Scientist: An arginine stands out on this target, a bacterial regulatory domain protein, where it meets acidic side chains from a minibinder.

The target is: MPGEVQPVDVDVDEIVRKVYLKAIDVVGGLRRLVEYRNLTWVPSLIEASYIVVLHELYNKTADEIAEFLGISSSTVYNVLRADTEKVLEKLEEERQEKDLRTHVAGGIAKLAFHELLKSGEIEKL

The starting binder is: MSRAEEDAMLAIVFILYDIRQNGGSPRDVTRALEALADRVKGSPAALKMVEDFIALYKKYYGQ

Modelled complex:
């Protein structure tokens, strides 16, 4: 069935759910959530999870992702360029809230996605 | 985890975020979590997760 395209919305939502749930585990689970001083990165995490999944599994460009989600290309680029090293150290800091939220969410989503791939809970398309 | 446990975990995360974002008190969080516990009481595993978190939250915030 070469060339057949499945609806992105149906498959994407369940994969994103898995990424988001894993991301909670990545930050230390519910026990650690009590300890975080700032949870402003939490809503960005859902959006970042969509960005990572659409880019890495569905091969969408940053511009296509921005259009699909109704967000700026700048936000998409910030998520995709997020550094996974030191993201947990940065999570302990509260500086320049807007930029920190997008970068932290991106790093956490990328870590969660890679853990699911390594465990086999999701598969490459 | 079961789907019910996953839903409970996500609900806990949202409750914490939403109430803190709107300037709510630790008591507001505890009440919302207790309401969540009542709604998931049909699932022993989900109920345990919520009750364990309520106990942790109360200990941490002096409730």
């Amino acid at each position: 069935m070469p060339g057949e395209v499945q609806p992105v919305d149906v498959d994407v939502d369940e994969i994103v759910r898995k990424v988001y749930l894993k991301a909670i585990d990545v930050v230390g689970g519910l026990r650690r959530l009590v300890e975080y001083r700032n949870l402003t990165w939490v809503p960005s995490l859902i959006e970042a999870s969509y960005i990572v999944v659409l880019h890495e599994l569905y091969n969408k460009t940053a511009d296509e992702i921005a259009e699909f989600l109704g967000i700026s290309s700048s936000t998409v680029y910030n998520v995709l360029r997020a550094d996974t090293e030191k993201v947990l150290e940065k999570l302990e800091e509260e500086r320049q809230e807007k930029d920190l939220r997008t970068h932290v969410a991106g790093g956490i989503a990328k870590l969660a996605f890679h853990e699911l791939l390594k465990s086999g809970e999701i598969e490459k398309l | 985890m079961s789907r019910a446990e996953e839903d409970a975990m996500l609900a806990i995360v949202f409750i914490l975020y939403d109430i803190r974002q709107n300037g709510g008190s630790p008591r507001d969080v505890t009440r919302a979590l207790e309401a969540l516990a009542d709604r998931v009481k049909g699932s022993p595993a989900a109920l345990k997760m919520v009750e364990d978190f309520i106990a942790l939250y109360k200990k941490y915030y002096g409730q």

Colleague: That is the target's R17. Binder helix 1 runs past it and over a hydrophobic surface, while helix 3 covers target L30 and V34. All structures and binding effects here are predicted, not measured.

Scientist: Binder Q21, in helix 1, only grazes target T40. Does Q21E damage the interface?

Colleague: No, binding likely holds. Glutamate also just brushes T40, probably too peripheral for its charge to matter. The start remains the current lead.

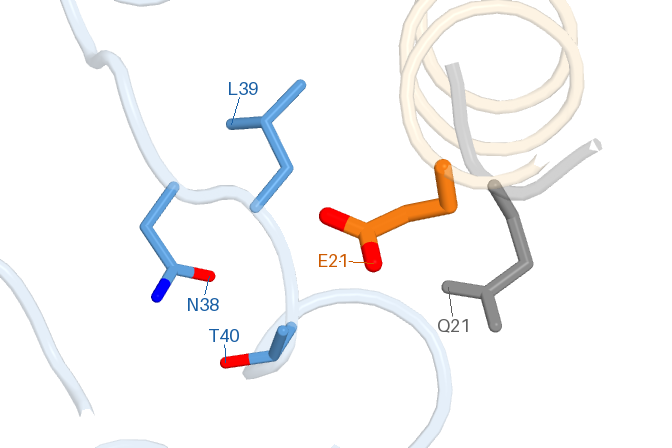
Q21E near target T40, with the old side chain gray, the new one orange and target residues blue. These views use one predicted model apiece and draw its polar contacts as dashes; the description keeps to bonds found in a majority of the models.

Scientist: In helix 1, D7 forms a salt bridge with target R17, and I12 rests on target L30. Does D7N+I12R weaken binding?

Colleague: Yes, greatly, by prediction. No reliable pose emerges. Losing an ion pair or putting charge against leucine could each be responsible.

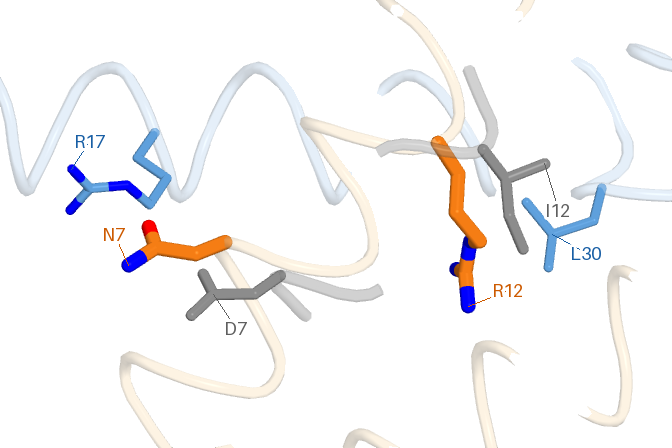
D7N+I12R with target R17 and L30.

Scientist: Nearby, E6 pairs with target R17 and lies against target L21. Does E6Y outperform the current lead?

Colleague: No, it is predicted to underperform badly. Its placement is uncertain, but tyrosine presumably cannot replace the acid's attraction to arginine.

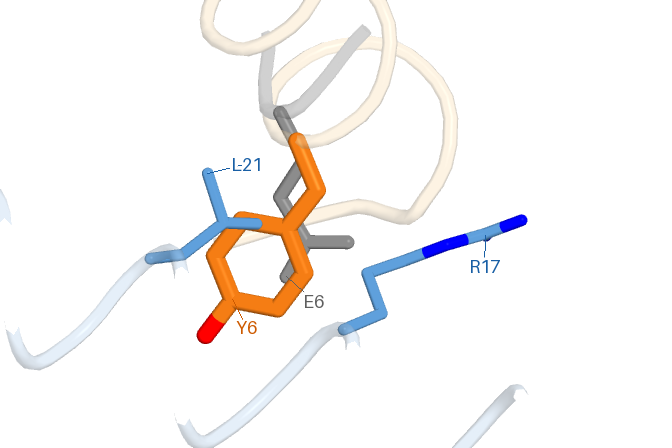
E6Y with target R17 and L21.

Scientist: In helix 3, F53 touches target L30 and V34, and Y60 touches target V34 and E35. Is binding enhanced by F53Y+Y60L?

Colleague: No, predicted binding is diminished, with no dependable pose. A hydroxyl may suit that greasy patch poorly, though the edits cannot be separated.

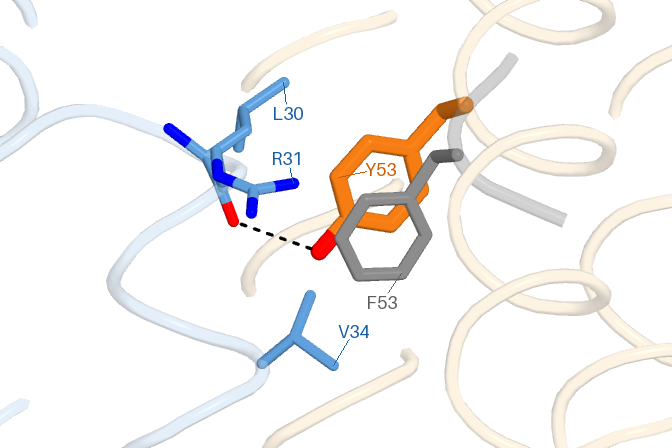
F53Y with target L30, R31 and V34.

Scientist: Does D7E+Q21Y, changing a partner of target R17 and the residue skimming target T40, harm the interface?

Colleague: Yes, binding likely suffers, and the pose is unresolved. The charge survives, so the acid's extra length or the tyrosine's bulk may be at fault.

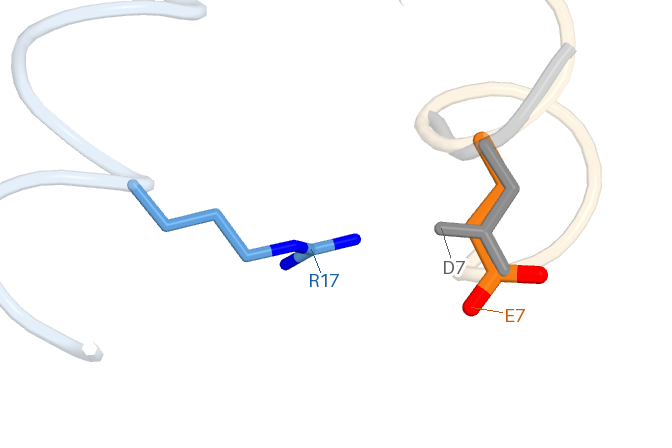
D7E with target R17.

Scientist: Does Y60R alone, replacing the ring on target V34 and E35, weaken binding?

Colleague: No, modelled binding looks unaffected. Arginine keeps the V34 contact without pairing with E35, so its hydrocarbon stem may suffice. The current lead stays.

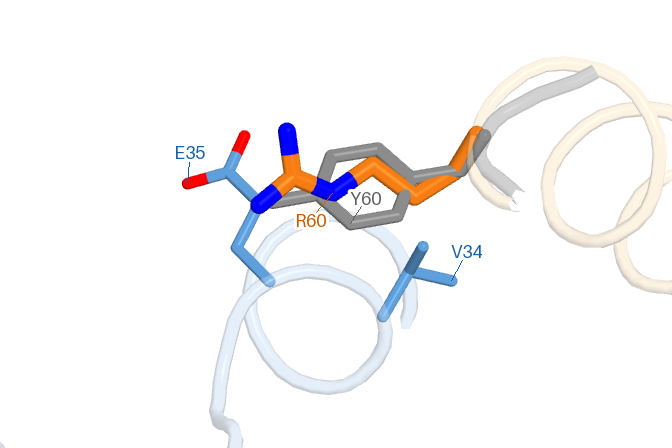
Y60R with target V34 and E35.

Scientist: L16, in helix 1, lightly touches target L33 and L39. Does L16I beat the current lead?

Colleague: No, they are predicted to perform alike. Isoleucine settles on L39, and binder F14 reaches target Y20 and V42, apparently without enough benefit to keep.

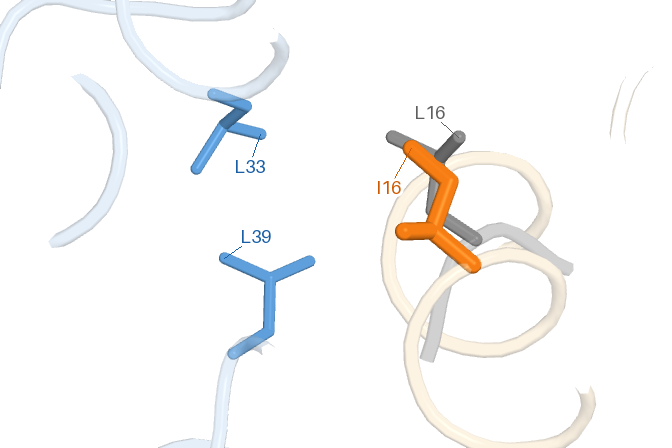
L16I with target L33 and L39.

Scientist: L10, in helix 1, lies against target Y20 and L21. Is binding enhanced by L10K?

Colleague: No, it is expected to diminish. There is no trustworthy pose, but a positive charge near target R17 could be unwelcome.

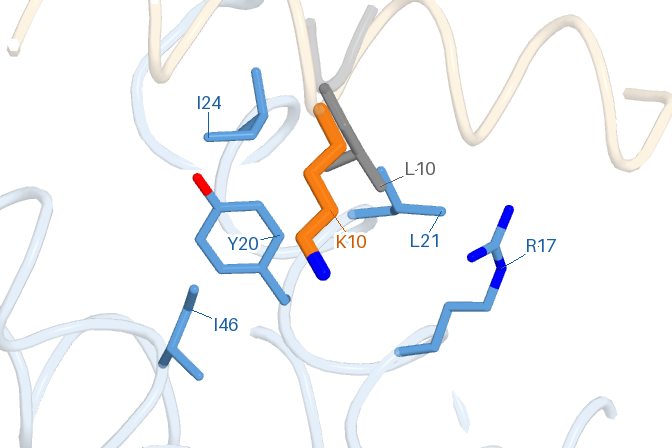
L10K with target R17, Y20 and L21.

Scientist: Does L10A, at that same spot, damage the interface?

Colleague: Yes, binding likely suffers. Alanine loses target Y20 and scarcely reaches L21, so it seems too short.

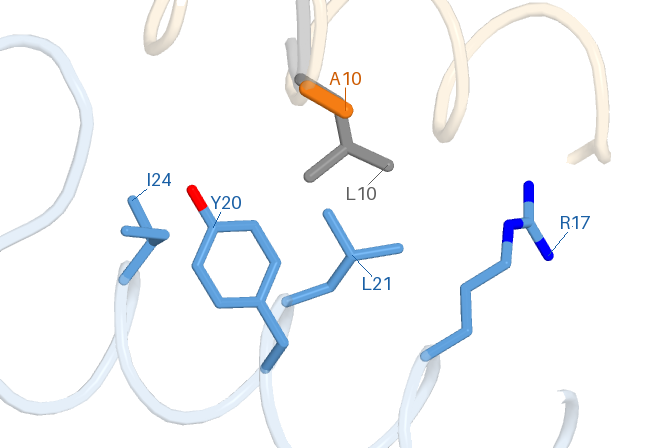
L10A with target R17, Y20 and L21.

Scientist: In helix 3, L56 contacts target R31 and V34, and Y60 covers V34 and E35. Does L56I+Y60M weaken binding?

Colleague: Yes, the prediction says it does. Isoleucine retains only R31 and methionine only V34. Binder F14 gains target Y20 and I46, but that may not offset the thinner helix 3 packing.

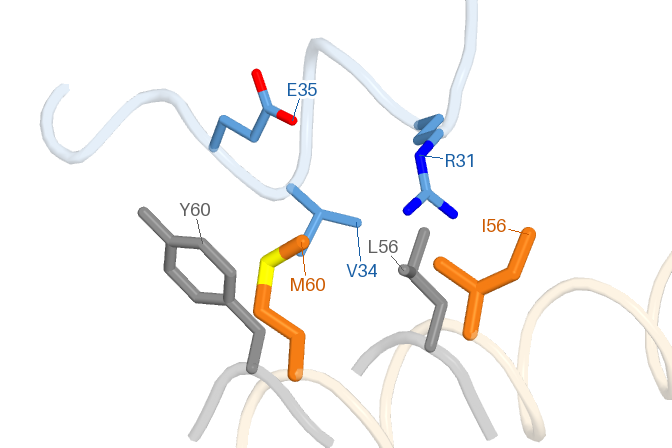
L56I+Y60M with target R31, V34 and E35.

Scientist: V13, midway along helix 1, sits among target I24, L33 and V42. Does V13I outperform the current lead?

Colleague: Yes, by a wide predicted margin, and it takes over. Isoleucine has the same partners, so its extra carbon probably fills the space more snugly. Binder M9 shifts from target I24 to L21, while binder L10 gains target R17 and binder L16 gains target L33.

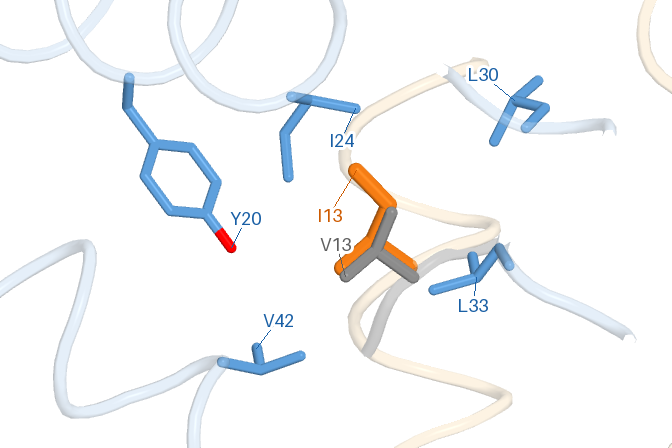
V13I with target I24, L33 and V42.

Scientist: In that lead, helix 1's M9 touches target L21 and L30, and L16 touches target L33 and L39. Is binding enhanced by M9K+L16S?

Colleague: Yes, predicted binding is enhanced, and both edits carry forward. Lysine keeps methionine's contacts and adds a salt bridge to target D25, while serine makes no lasting contact. Binder I13 also reaches target L30, and binder R20 bonds to the backbone of target L33. The salt bridge is a plausible cause, but neither edit is tested alone.

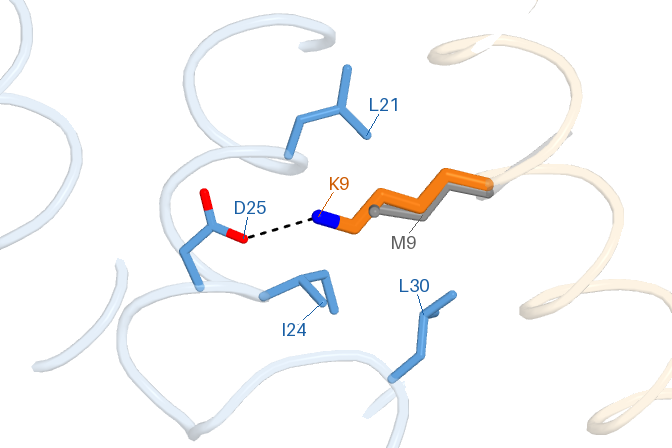
M9K with target L21, D25 and L30.

Scientist: E6 still pairs with target R17 and touches L21. Does E6W damage the interface?

Colleague: Yes, binding likely suffers severely, and no pose is convincing. As with tyrosine, a bulky neutral ring seems a poor substitute for the acid.

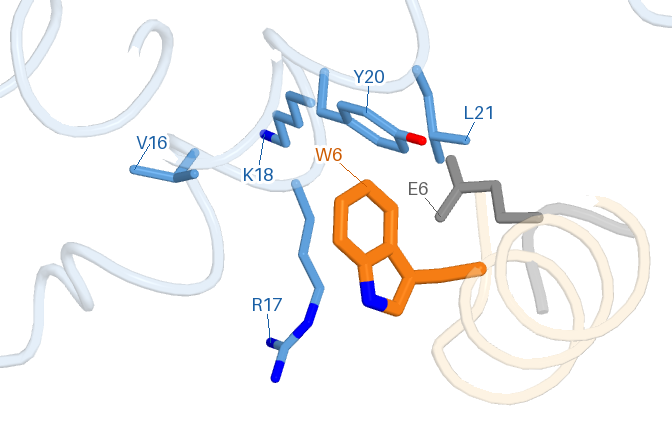
E6W with target R17, K18 and L21.

Scientist: Binder R20, late in helix 1, hydrogen-bonds to the backbone of target L33, Y36 and R37, and leans on L39. Does R20M weaken binding?

Colleague: No, computed binding looks unaffected, and the current lead stays. Methionine holds no stable contact, and binder Y61 loses its bond to target V34's backbone. The contacts don't explain this tolerance.

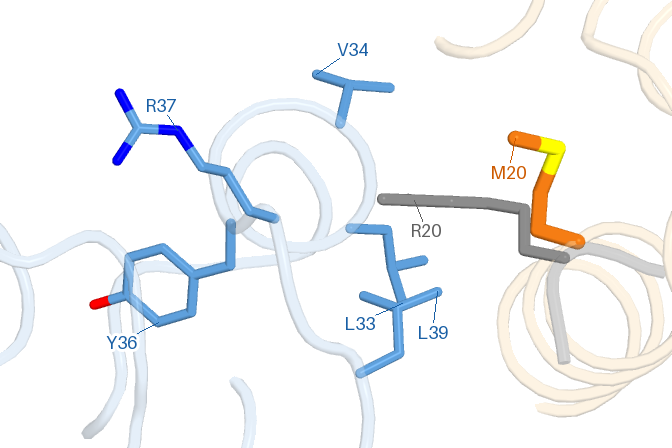
R20M with target L33, Y36, R37 and L39.

Scientist: L10 now rests against target R17, Y20 and L21. Does L10Q outperform the current lead?

Colleague: Yes, it is predicted to outperform, and it becomes the current lead. Glutamine trades that packing for a hydrogen bond to Y20, plausibly by offering the reach alanine lacks without lysine's charge, though those mutants had a different background. Binder E6 adds a salt bridge to target K18, binder K9 bonds to target L21's backbone, and binder Y61 settles against target V34.

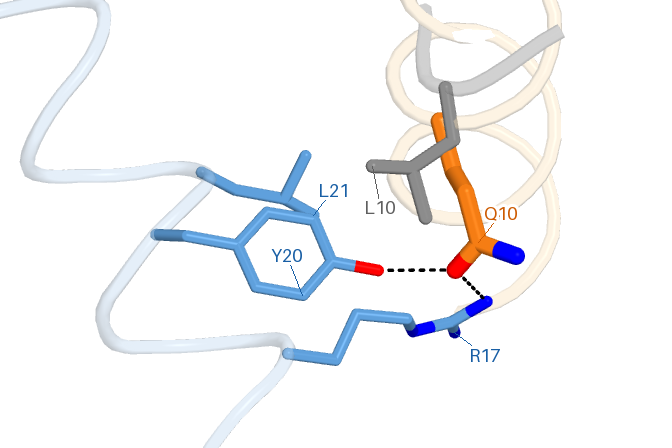
L10Q with target R17, Y20 and L21.

Scientist: Binder R20 still holds the target backbone and L39, while Y60 covers target V34 and E35 and hydrogen-bonds to target K98. Is binding enhanced by R20L+Y60A?

Colleague: No, it is predicted to fall sharply. Leucine keeps only L39, alanine hardly reaches V34, and binder Y61 stops packing there. The tolerance of R20M makes lost cover on V34 a suspect, but neither edit is isolated.

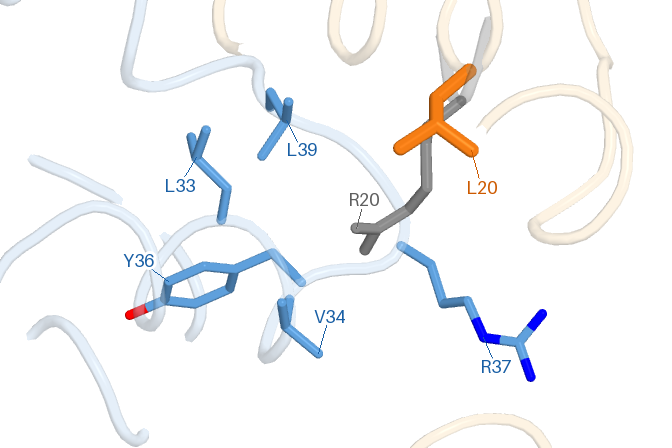
R20L with target L33, Y36, R37 and L39.

Scientist: Binder Y17, in helix 1, nestles against target L39, V42 and P43. Does Y17W damage the interface?

Colleague: Yes, binding likely suffers heavily. Tryptophan keeps only P43, suggesting its larger ring fits poorly, and a new hydrogen bond from binder E6's backbone to target R17 apparently cannot compensate.

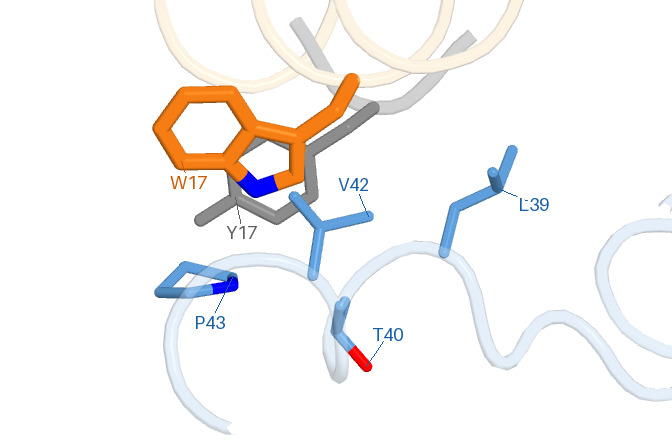
Y17W with target L39, V42 and P43.

Scientist: Which design is best overall?

Colleague: The one carrying M9K+L10Q+V13I+L16S, with a confidently modelled interface and far better predicted binding than the start.

Its sequence is: MSRAEEDAKQAIIFISYDIRQNGGSPRDVTRALEALADRVKGSPAALKMVEDFIALYKKYYGQ

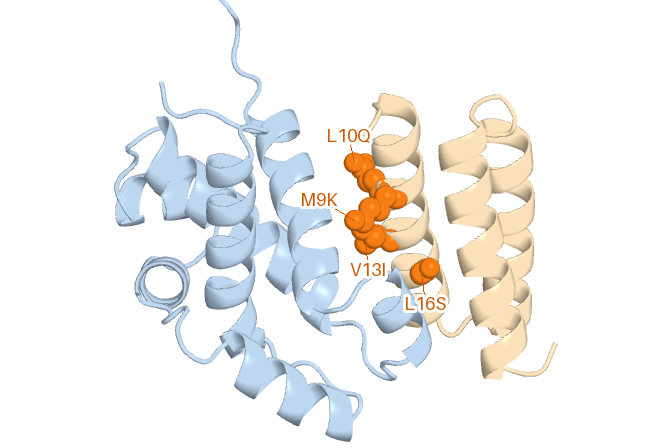
The final complex, with the target pale blue, the binder pale orange and the changed side chains as orange spheres.

Scientist: So what does this target want from a binder?

Colleague: The predictions favor a snug hydrophobic center: isoleucine at binder position 13 against target I24, L30 and L33, and tyrosine at 17 against target L39, V42 and P43. Around it they favor glutamate at 6 and aspartate at 7 facing target R17, glutamine at 10 for target Y20, and lysine at 9 near target D25, with serine at 16 accompanying it. Binder I12, F53, L56 and a long side chain at 60 cover target L30 and V34, though the evidence there comes mostly from paired edits.

Binder positions 20 and 21 look more forgiving. The predictions argue against aromatic rings at 6, lysine or alanine at 10, tryptophan at 17, and shrinking 20 and 60 together.